Mutating a nanobody against an S4 RNA-binding domain

The target is the S4 RNA-binding domain of tyrosine–tRNA ligase from Phytoplasma mali.

Target sequence: ISLLEALVFTKLTNSKNKAKELISNHAIKIFDQIVDDTELILNIKHSLFNKYILLKKGKRFNALIIF

Starting nanobody, numbered sequentially along the chain: QVQLVESGGGSVQAGGSLRLSCAASGNISSFFLVGWFRQAPGKEREGVAALNIRDGKTYYADSVKGRFTVSLDNAKNTVYLQMNSLKPEDTALYYCAAFIITSYLSPRTPLVPLYWGQGTQVTVSA

Folding the sequences together gives this model.
């Protein structure tokens, strides 16, 4: 799943275009790391404990993707 | 709203043991996941261990498997991290974090506020 698809799927944003804007503005983190690659494909190496991917938008909005 | 307080840190020689505590101000049964994280000087914070409150499953970083155990005491509203066979590379500031579910978008995508404690220092000397 792409980072763009994940951001829309988790409702952190409403569209892939807005997702690209958020990533380009450094508003998106995976766990503690800012992500600036709009073409990133998520996989298990981005996870905590091979189980949870934590997506963050700004300081207050979080979603988990559970494998 | 949720406060987490870590305790139990200290200095110990390699091979020793410590037990960290994470006391929660809220009802711990309302949490989804409680995790332990650590940050050594000059390094990024990394996951150490986690306990899924809903199903009791535990998770560990490869570097600590077999040495660390996470557990829950519901009566004391506290999650523990038992650290055995400590090594100098375990030296770090240890944090607990709570993931609370506010809603579900699907079975695999909970929306989770995240709360952090202040950290407790663990120092392991050779």
């Amino acid at each position: 799943i792409s980072l763009l698809e994940a951001l829309v799927f988790t409702k952190l944003t409403n569209s892939k275009n807005k997702a690209k804007e958020l990533i380009s503005n450094h508003a998106i983190k995976i766990f503690d790391q800012i992500v600036d690659d709009t073409e990133l494909i998520l996989n298990i190496k981005h996870s905590l404990f091979n189980k949870y991917i934590l997506l963050k938008k700004g300081k207050r909005f979080n979603a988990l993707i559970i494998f | 709203q949720v406060q987490l307080v870590e305790s139990g840190g200290g200095s110990v020689q390699a091979g020793g043991s410590l037990r960290l505590s994470c006391a929660a101000s809220g009802n711990i049964s309302s949490f989804f996941l409680v995790g332990w994280f650590r940050q050594a000087p000059g390094k990024e914070r990394e996951g150490v261990a986690a306990l899924n409150i809903r199903d009791g499953k535990t998770y560990y970083a490869d570097s600590v498997k077999g040495r660390f155990t996470v557990s829950l005491d519901n009566a004391k509203n506290t999650v523990y991290l038992q650290m055995n066979s400590l090594k100098p590379e375990d030296t770090a500031l240890y944090y607990c974090a709570a993931f609370i579910i506010t809603s579900y978008l699907s079975p695999r995508t909970p929306l989770v506020p995240l709360y952090w404690g202040q950290g407790t220092q663990v120092t392991v000397s050779a």

All structures and binding effects here are computed rather than measured, and they may be mistaken.

1. How does P110L rate as a change to the starting binder? Prediction: most likely beneficial. In CDR3, Pro110 forms a backbone hydrogen bond with target Leu64 and packs against Leu64 and Ile66. Leucine keeps the bond and the Ile66 contact, while binder Phe99 now reaches Leu64. A more flexible hydrophobic residue may let the loop settle better along this target strand. The mutant becomes the template, the best design so far, on which further mutations are made.

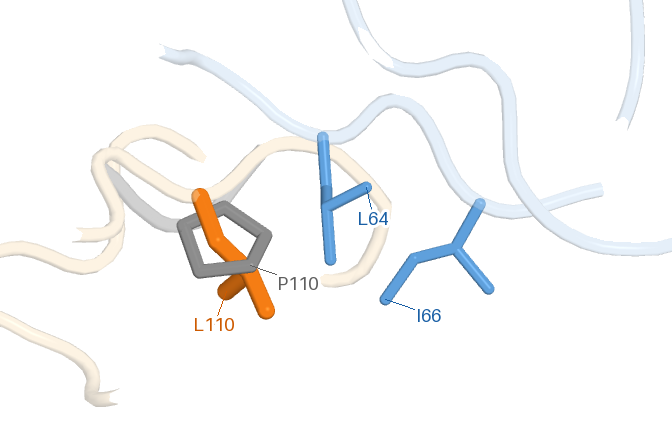
P110L beside target Leu64 and Ile66, with the old side chain gray, the new one orange and target residues blue. These views use one predicted model apiece and draw its polar contacts as dashes; the discussion ignores those that don't recur across predictions.

2. What does L114V do to affinity for the target? Prediction: nothing discernible. Leu114 in CDR3 only grazes target Leu54, Lys56 and Asn62. Valine packs against Leu54, but the backbone of binder Val112 loses one hydrogen bond to Asn62. Gain and loss may cancel, and the template stands.

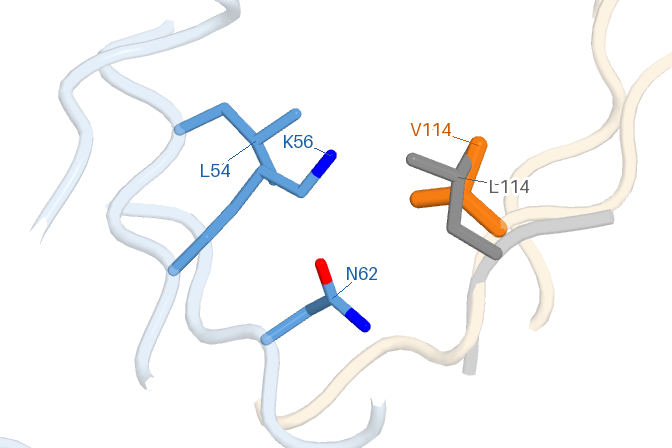
L114V with target Leu54, Lys56 and Asn62.

3. Does T109V weaken or strengthen the association? Prediction: it does neither. Threonine and valine have nearly the same shape, and at this CDR3 position both rest against Phe9 and Thr10 in a target helix. The hydroxyl seems dispensable. The template is unchanged.

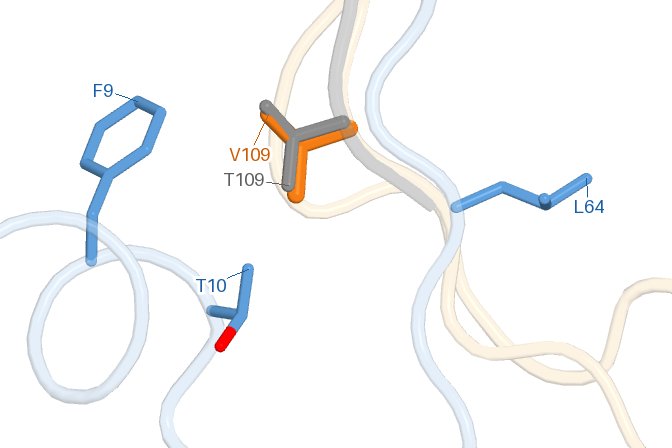
T109V with target Phe9, Thr10 and Leu64.

4. If we introduce F32E, should the binder improve? Prediction: no, expect a decline. Phe32 in CDR1 covers target Tyr52, Leu64 and Ile66. Glutamate finds no lasting contact, and binder Asn52 loses its hydrogen bond to target Tyr52. A carboxylate is probably a poor substitute for an aromatic ring on this nonpolar patch, and Phe32 stays.

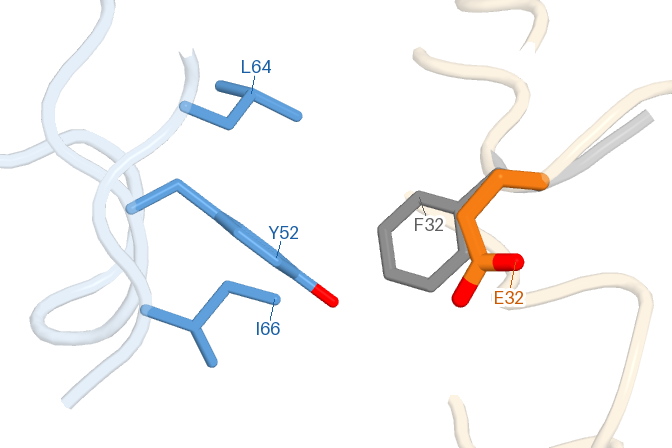
F32E with target Tyr52, Leu64 and Ile66.

5. How do T109V, L111H and L114V rate together? Prediction: beneficial, most likely. Within CDR3, His111 retains leucine's contact with target Ala63 and adds a hydrogen bond to the backbone of target Thr10. The valines behave as they did singly, including the lost bond between binder Val112 and target Asn62, and framework Glu44 gains packing against target Gln33. Since each valine alone was neutral, histidine is a plausible contributor, but the benefit could need the combination. All three enter the template.

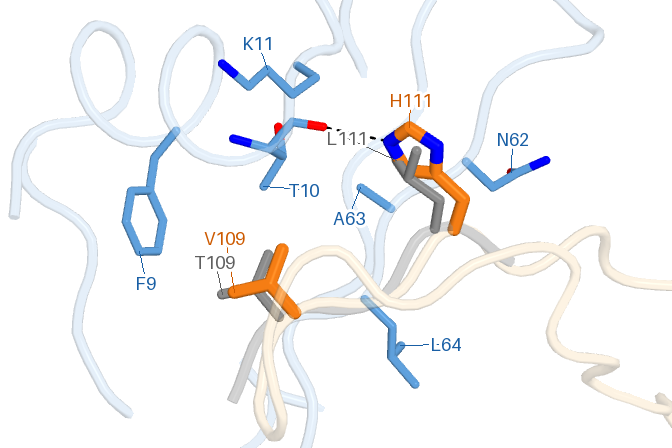
L111H and T109V with target Phe9, Thr10, Lys11, Asn62, Ala63 and Leu64.

6. What is the combined effect of R108Y, H111T and V114R on affinity? Prediction: it falls sharply. Along CDR3, Tyr108 keeps the backbone bond to target Ile66 but not arginine's packing there. Thr111 loses the bond to target Thr10 and scarcely reaches Ala63. Arg114 still meets target Leu54, but brings a positive charge near Lys56. Binder Arg45 and Val112 also lose packing against target Asp32 and Leu64, respectively. The blame cannot be divided among the three, and none is kept.

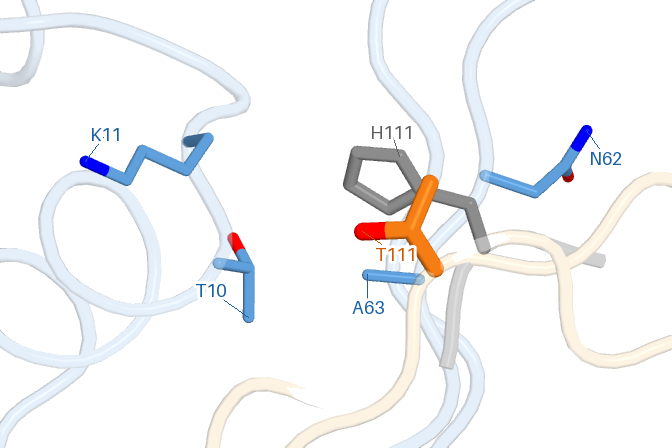
H111T with target Thr10, Lys11, Asn62 and Ala63.

7. Does F31I make the association weaker or stronger? Prediction: weaker. Neither phenylalanine nor isoleucine at this CDR1 position holds a steady contact with the target, so the contacts do not explain the result. The ring might help shape its own loop. The binder keeps Phe31.

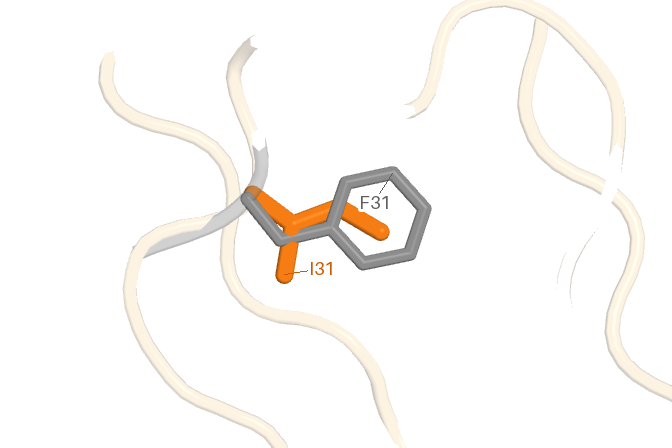
F31I, with no target residue near enough to draw.

8. Should we expect H111Y to improve the binder? Prediction: no, expect little change. Like histidine, tyrosine at this CDR3 position hydrogen-bonds to the backbone of target Thr10 and packs against Ala63, although binder Arg108 loses its packing against target Ile66. Either polar ring appears able to do the job. His111 remains.

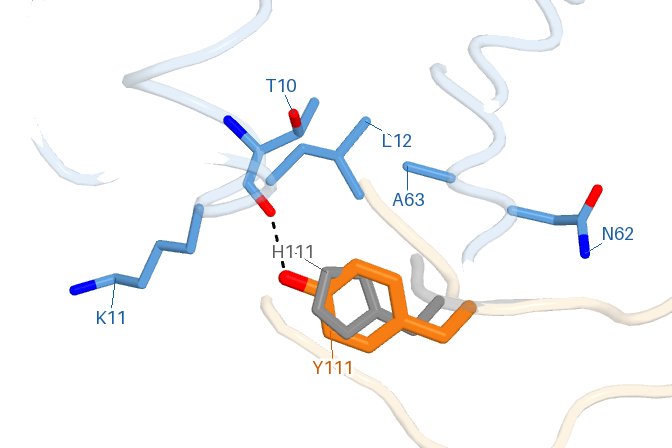
H111Y with target Thr10, Lys11, Leu12, Asn62 and Ala63.

9. How does V109S rate as a modification? Prediction: most likely harmful. Valine in CDR3 touches target Phe9 and Thr10, whereas serine reaches only Phe9. Binder Ser106 picks up Phe9 too, but Leu105 lets go of target Lys11 and Arg108 stops packing against Ile66. Because threonine served as well as valine, the likely problem is lost branched bulk rather than the hydroxyl. Val109 stays.

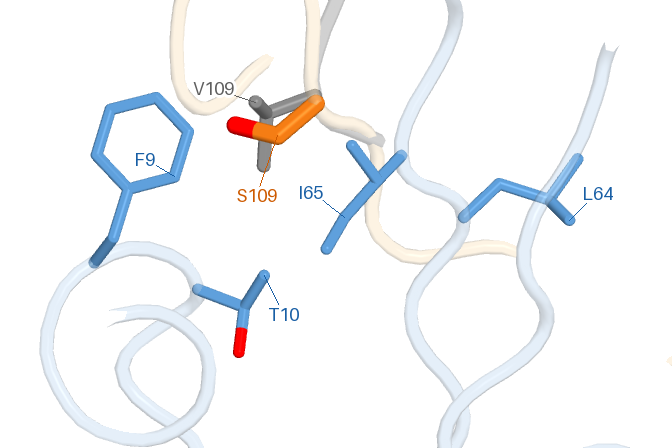
V109S with target Phe9, Thr10, Leu64 and Ile65.

10. How do F32S, R108E and L110V together affect affinity? Prediction: it decreases greatly. In the template, CDR1's Phe32 lies against target Tyr52 and Leu64, while CDR3's Arg108 and Leu110 pair with the backbone of target Ile66 and Leu64. The mutant cannot be placed reliably on the target, so its contacts are unknown. Shrinking two hydrophobic side chains while reversing a charge may be too much at once, but no single cause can be named. The template is retained.

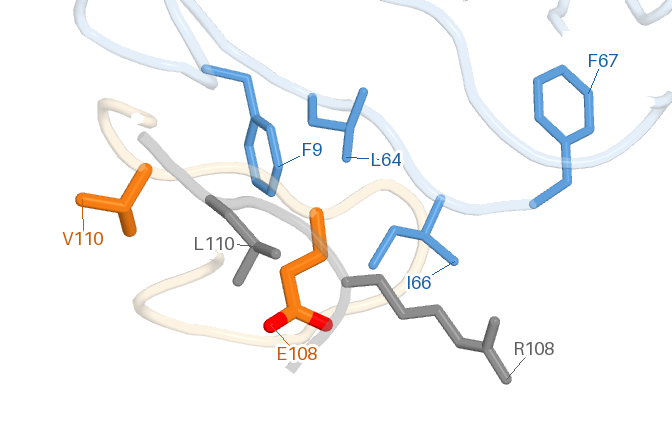
R108E and L110V with target Phe9, Leu64, Ile66 and Phe67.

11. Does R108H loosen or tighten the association? Prediction: neither. Histidine preserves this CDR3 residue's backbone pairing with target Ile66, and trades arginine's packing for another hydrogen bond to the Ile66 backbone. This suggests that the pairing matters more than a long, charged side chain. Arg108 stays in the template.

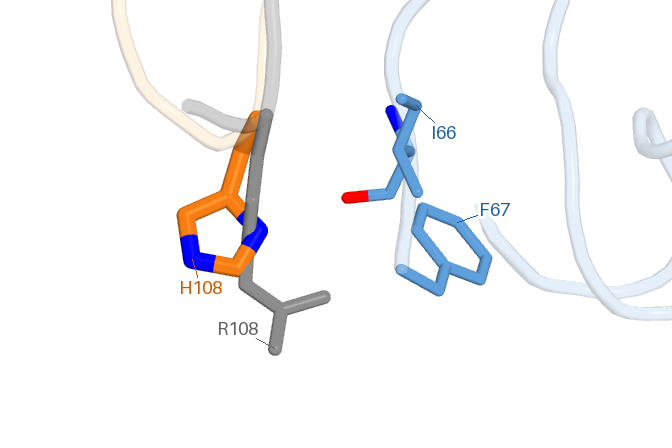
R108H with target Ile66 and Phe67.

12. Would introducing V109P improve the binder? Prediction: no, expect a steep decline. Proline loses valine's hold on target Phe9 and Thr10, and neighbouring Arg108 loses its backbone bond to target Ile66. Binder Leu105 and Arg45 also stop packing against target Thr10 and Asp32, respectively. Proline restricts the backbone and lacks an amide hydrogen, so here it probably disrupts the pairing of CDR3 with the target strand. It is not kept.

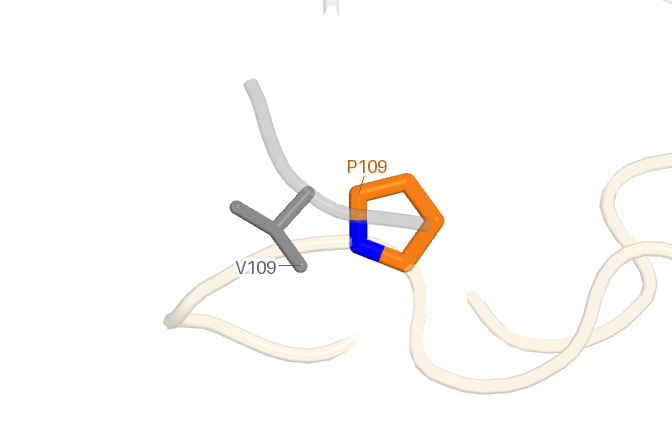
V109P, with the old binder overlaid on the new pose and no target residue near enough to draw.

13. How does L33E rate for binding? Prediction: very harmful, most likely. Leu33 in CDR1 packs against target Tyr52. Glutamate still does, and even adds a hydrogen bond, but binder Tyr59 in CDR2 loses its own contact with that ring. The cost of partly burying a charge may far outweigh the new bond. Leu33 is retained.

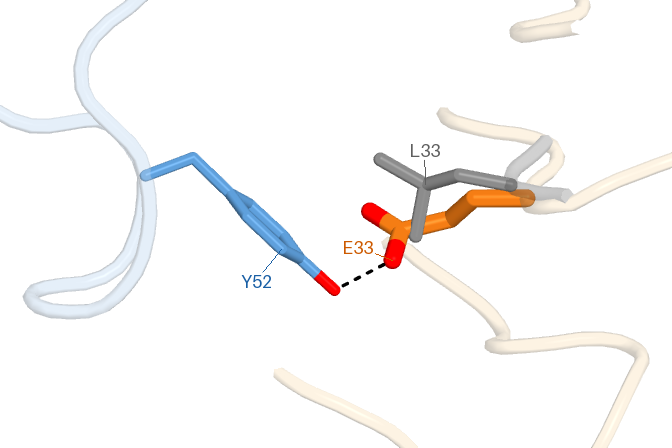
L33E with target Tyr52.

14. What does L105Y do to affinity? Prediction: it decreases. Leu105 in CDR3 lies against target Thr10 and Lys11. Tyrosine keeps only Lys11, and farther away binder Tyr59 loses contact with target Tyr52. The large, flat ring may fit the end of the helix less well and shift the binder. The template keeps leucine.

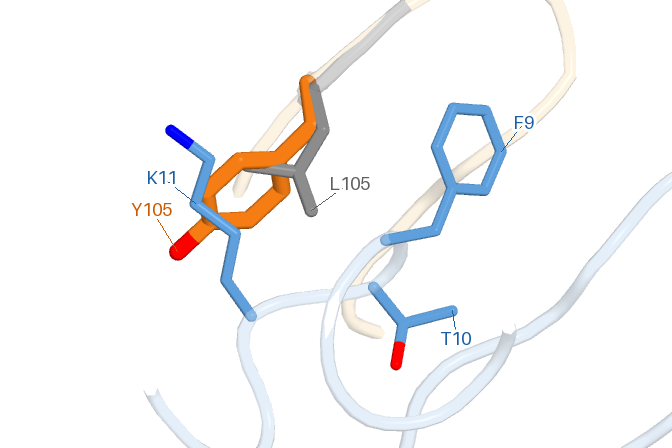
L105Y with target Phe9, Thr10 and Lys11.

15. Is the association weakened or strengthened by V112I? Prediction: neither. Both residues at this CDR3 position pair their backbone with target Asn62 and pack against Leu64. The extra carbon seems to be accommodated without adding anything useful, and Val112 stays.

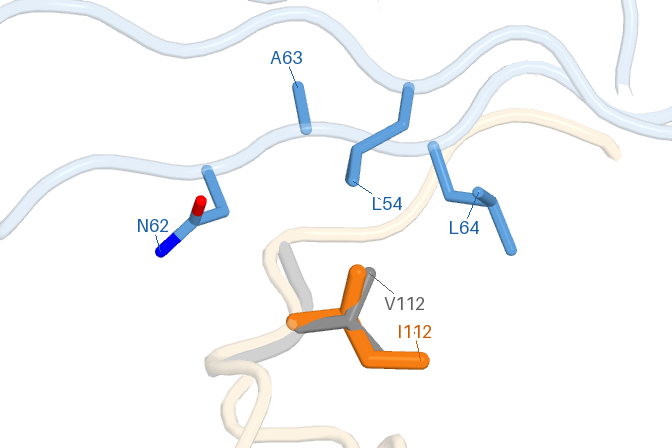
V112I with target Leu54, Asn62, Ala63 and Leu64.

16. If we introduce P113D, should the binder improve? Prediction: yes, expect a large improvement. Pro113 in CDR3 only brushes target Asn62, and aspartate only brushes Asn62 and Arg60. The clearer changes are next door: binder Val112 regains its extra backbone hydrogen bond to Asn62, and both Val112 and Val114 now pack against that residue. Meanwhile, Val114 leaves target Leu54 and Arg108 stops packing against Ile66. Removing proline may free the loop to follow the strand, and the negative charge may suit nearby Arg60, though no salt bridge appears. This mutant becomes the template.

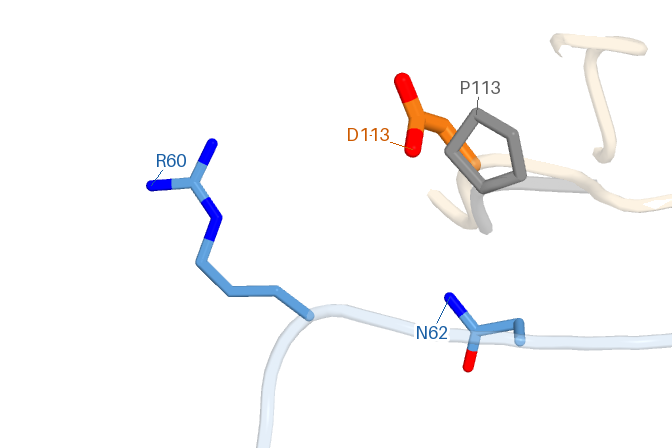
P113D with target Arg60 and Asn62.

17. How does S30N rate as a modification? Prediction: neutral, most likely. Neither serine nor asparagine at this CDR1 position keeps in contact with the target, so exchanging these small polar residues probably matters little. Ser30 stays.

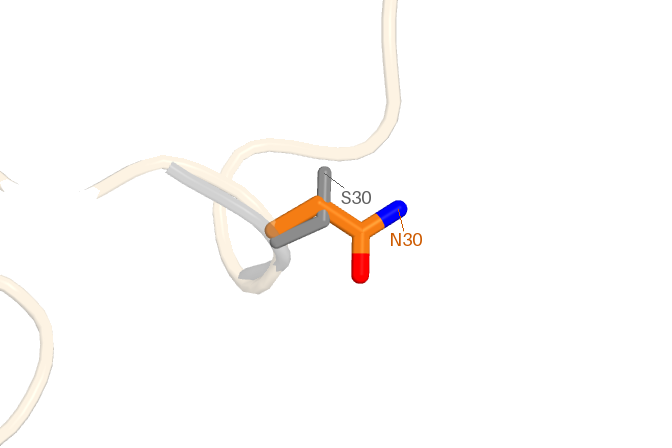
S30N, with no target residue near enough to draw.

18. What effect does P107M have on affinity? Prediction: none that is discernible. Proline and methionine both barely reach target Ile66 from this CDR3 position. The longer side chain finds no new surface to cover, and Pro107 is retained.

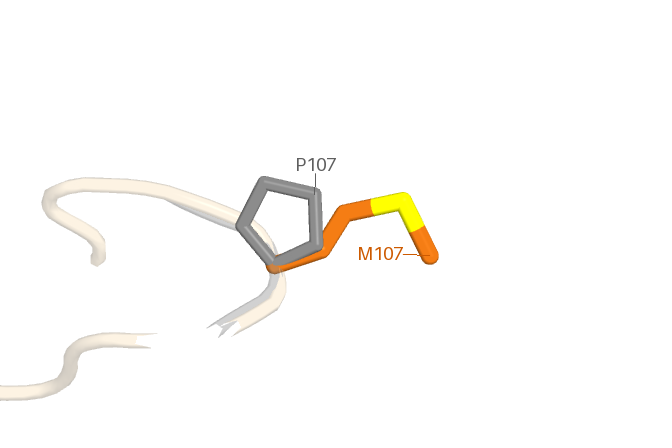
P107M, with no target residue near enough to draw.

The best design overall is mutant 16, which carries T109V, P110L, L111H, P113D and L114V. It is predicted to bind far better than the starting nanobody, with a confidently modelled interface.

Its sequence: QVQLVESGGGSVQAGGSLRLSCAASGNISSFFLVGWFRQAPGKEREGVAALNIRDGKTYYADSVKGRFTVSLDNAKNTVYLQMNSLKPEDTALYYCAAFIITSYLSPRVLHVDVYWGQGTQVTVSA

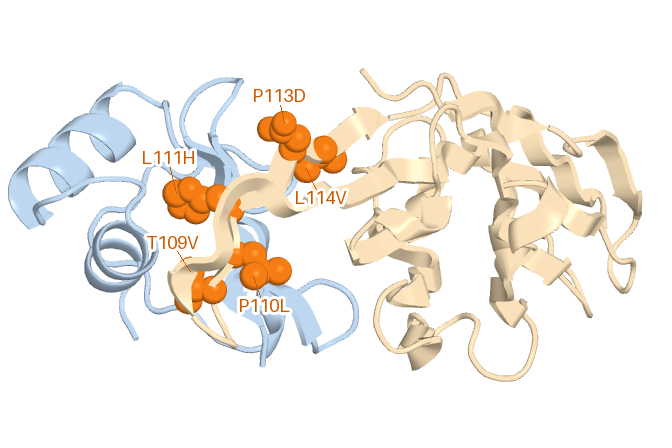
The whole final complex, with the target pale blue, the binder pale orange and side chains that differ from the start shown as orange spheres.

What does this target want from a binder? The predictions favor a CDR3 that runs along the target strand, with the backbones of binder residues 108, 110 and 112 bonded to Ile66, Leu64 and Asn62. On that loop they favor leucine at 105, branched valine or threonine at 109, leucine over proline at 110, a polar ring at 111 that reaches the target's Thr10 backbone, valine or isoleucine at 112, and aspartate over proline at 113. Arginine and histidine both serve at 108.

The favored designs also cover target Tyr52, Leu54 and Leu64 with hydrophobic side chains from binder Phe32, Leu33, Tyr59 and Phe99. In the framework, Phe37 and Trp116 pack against target Phe31, Arg45 forms a salt bridge with target Asp32, and Glu44 hydrogen-bonds to target Gln33, although these positions were never varied.

The predictions argue against glutamate at binder positions 32 and 33, serine and especially proline at 109, tyrosine at 105, and isoleucine at 31, even though that position has no steady contact with the target.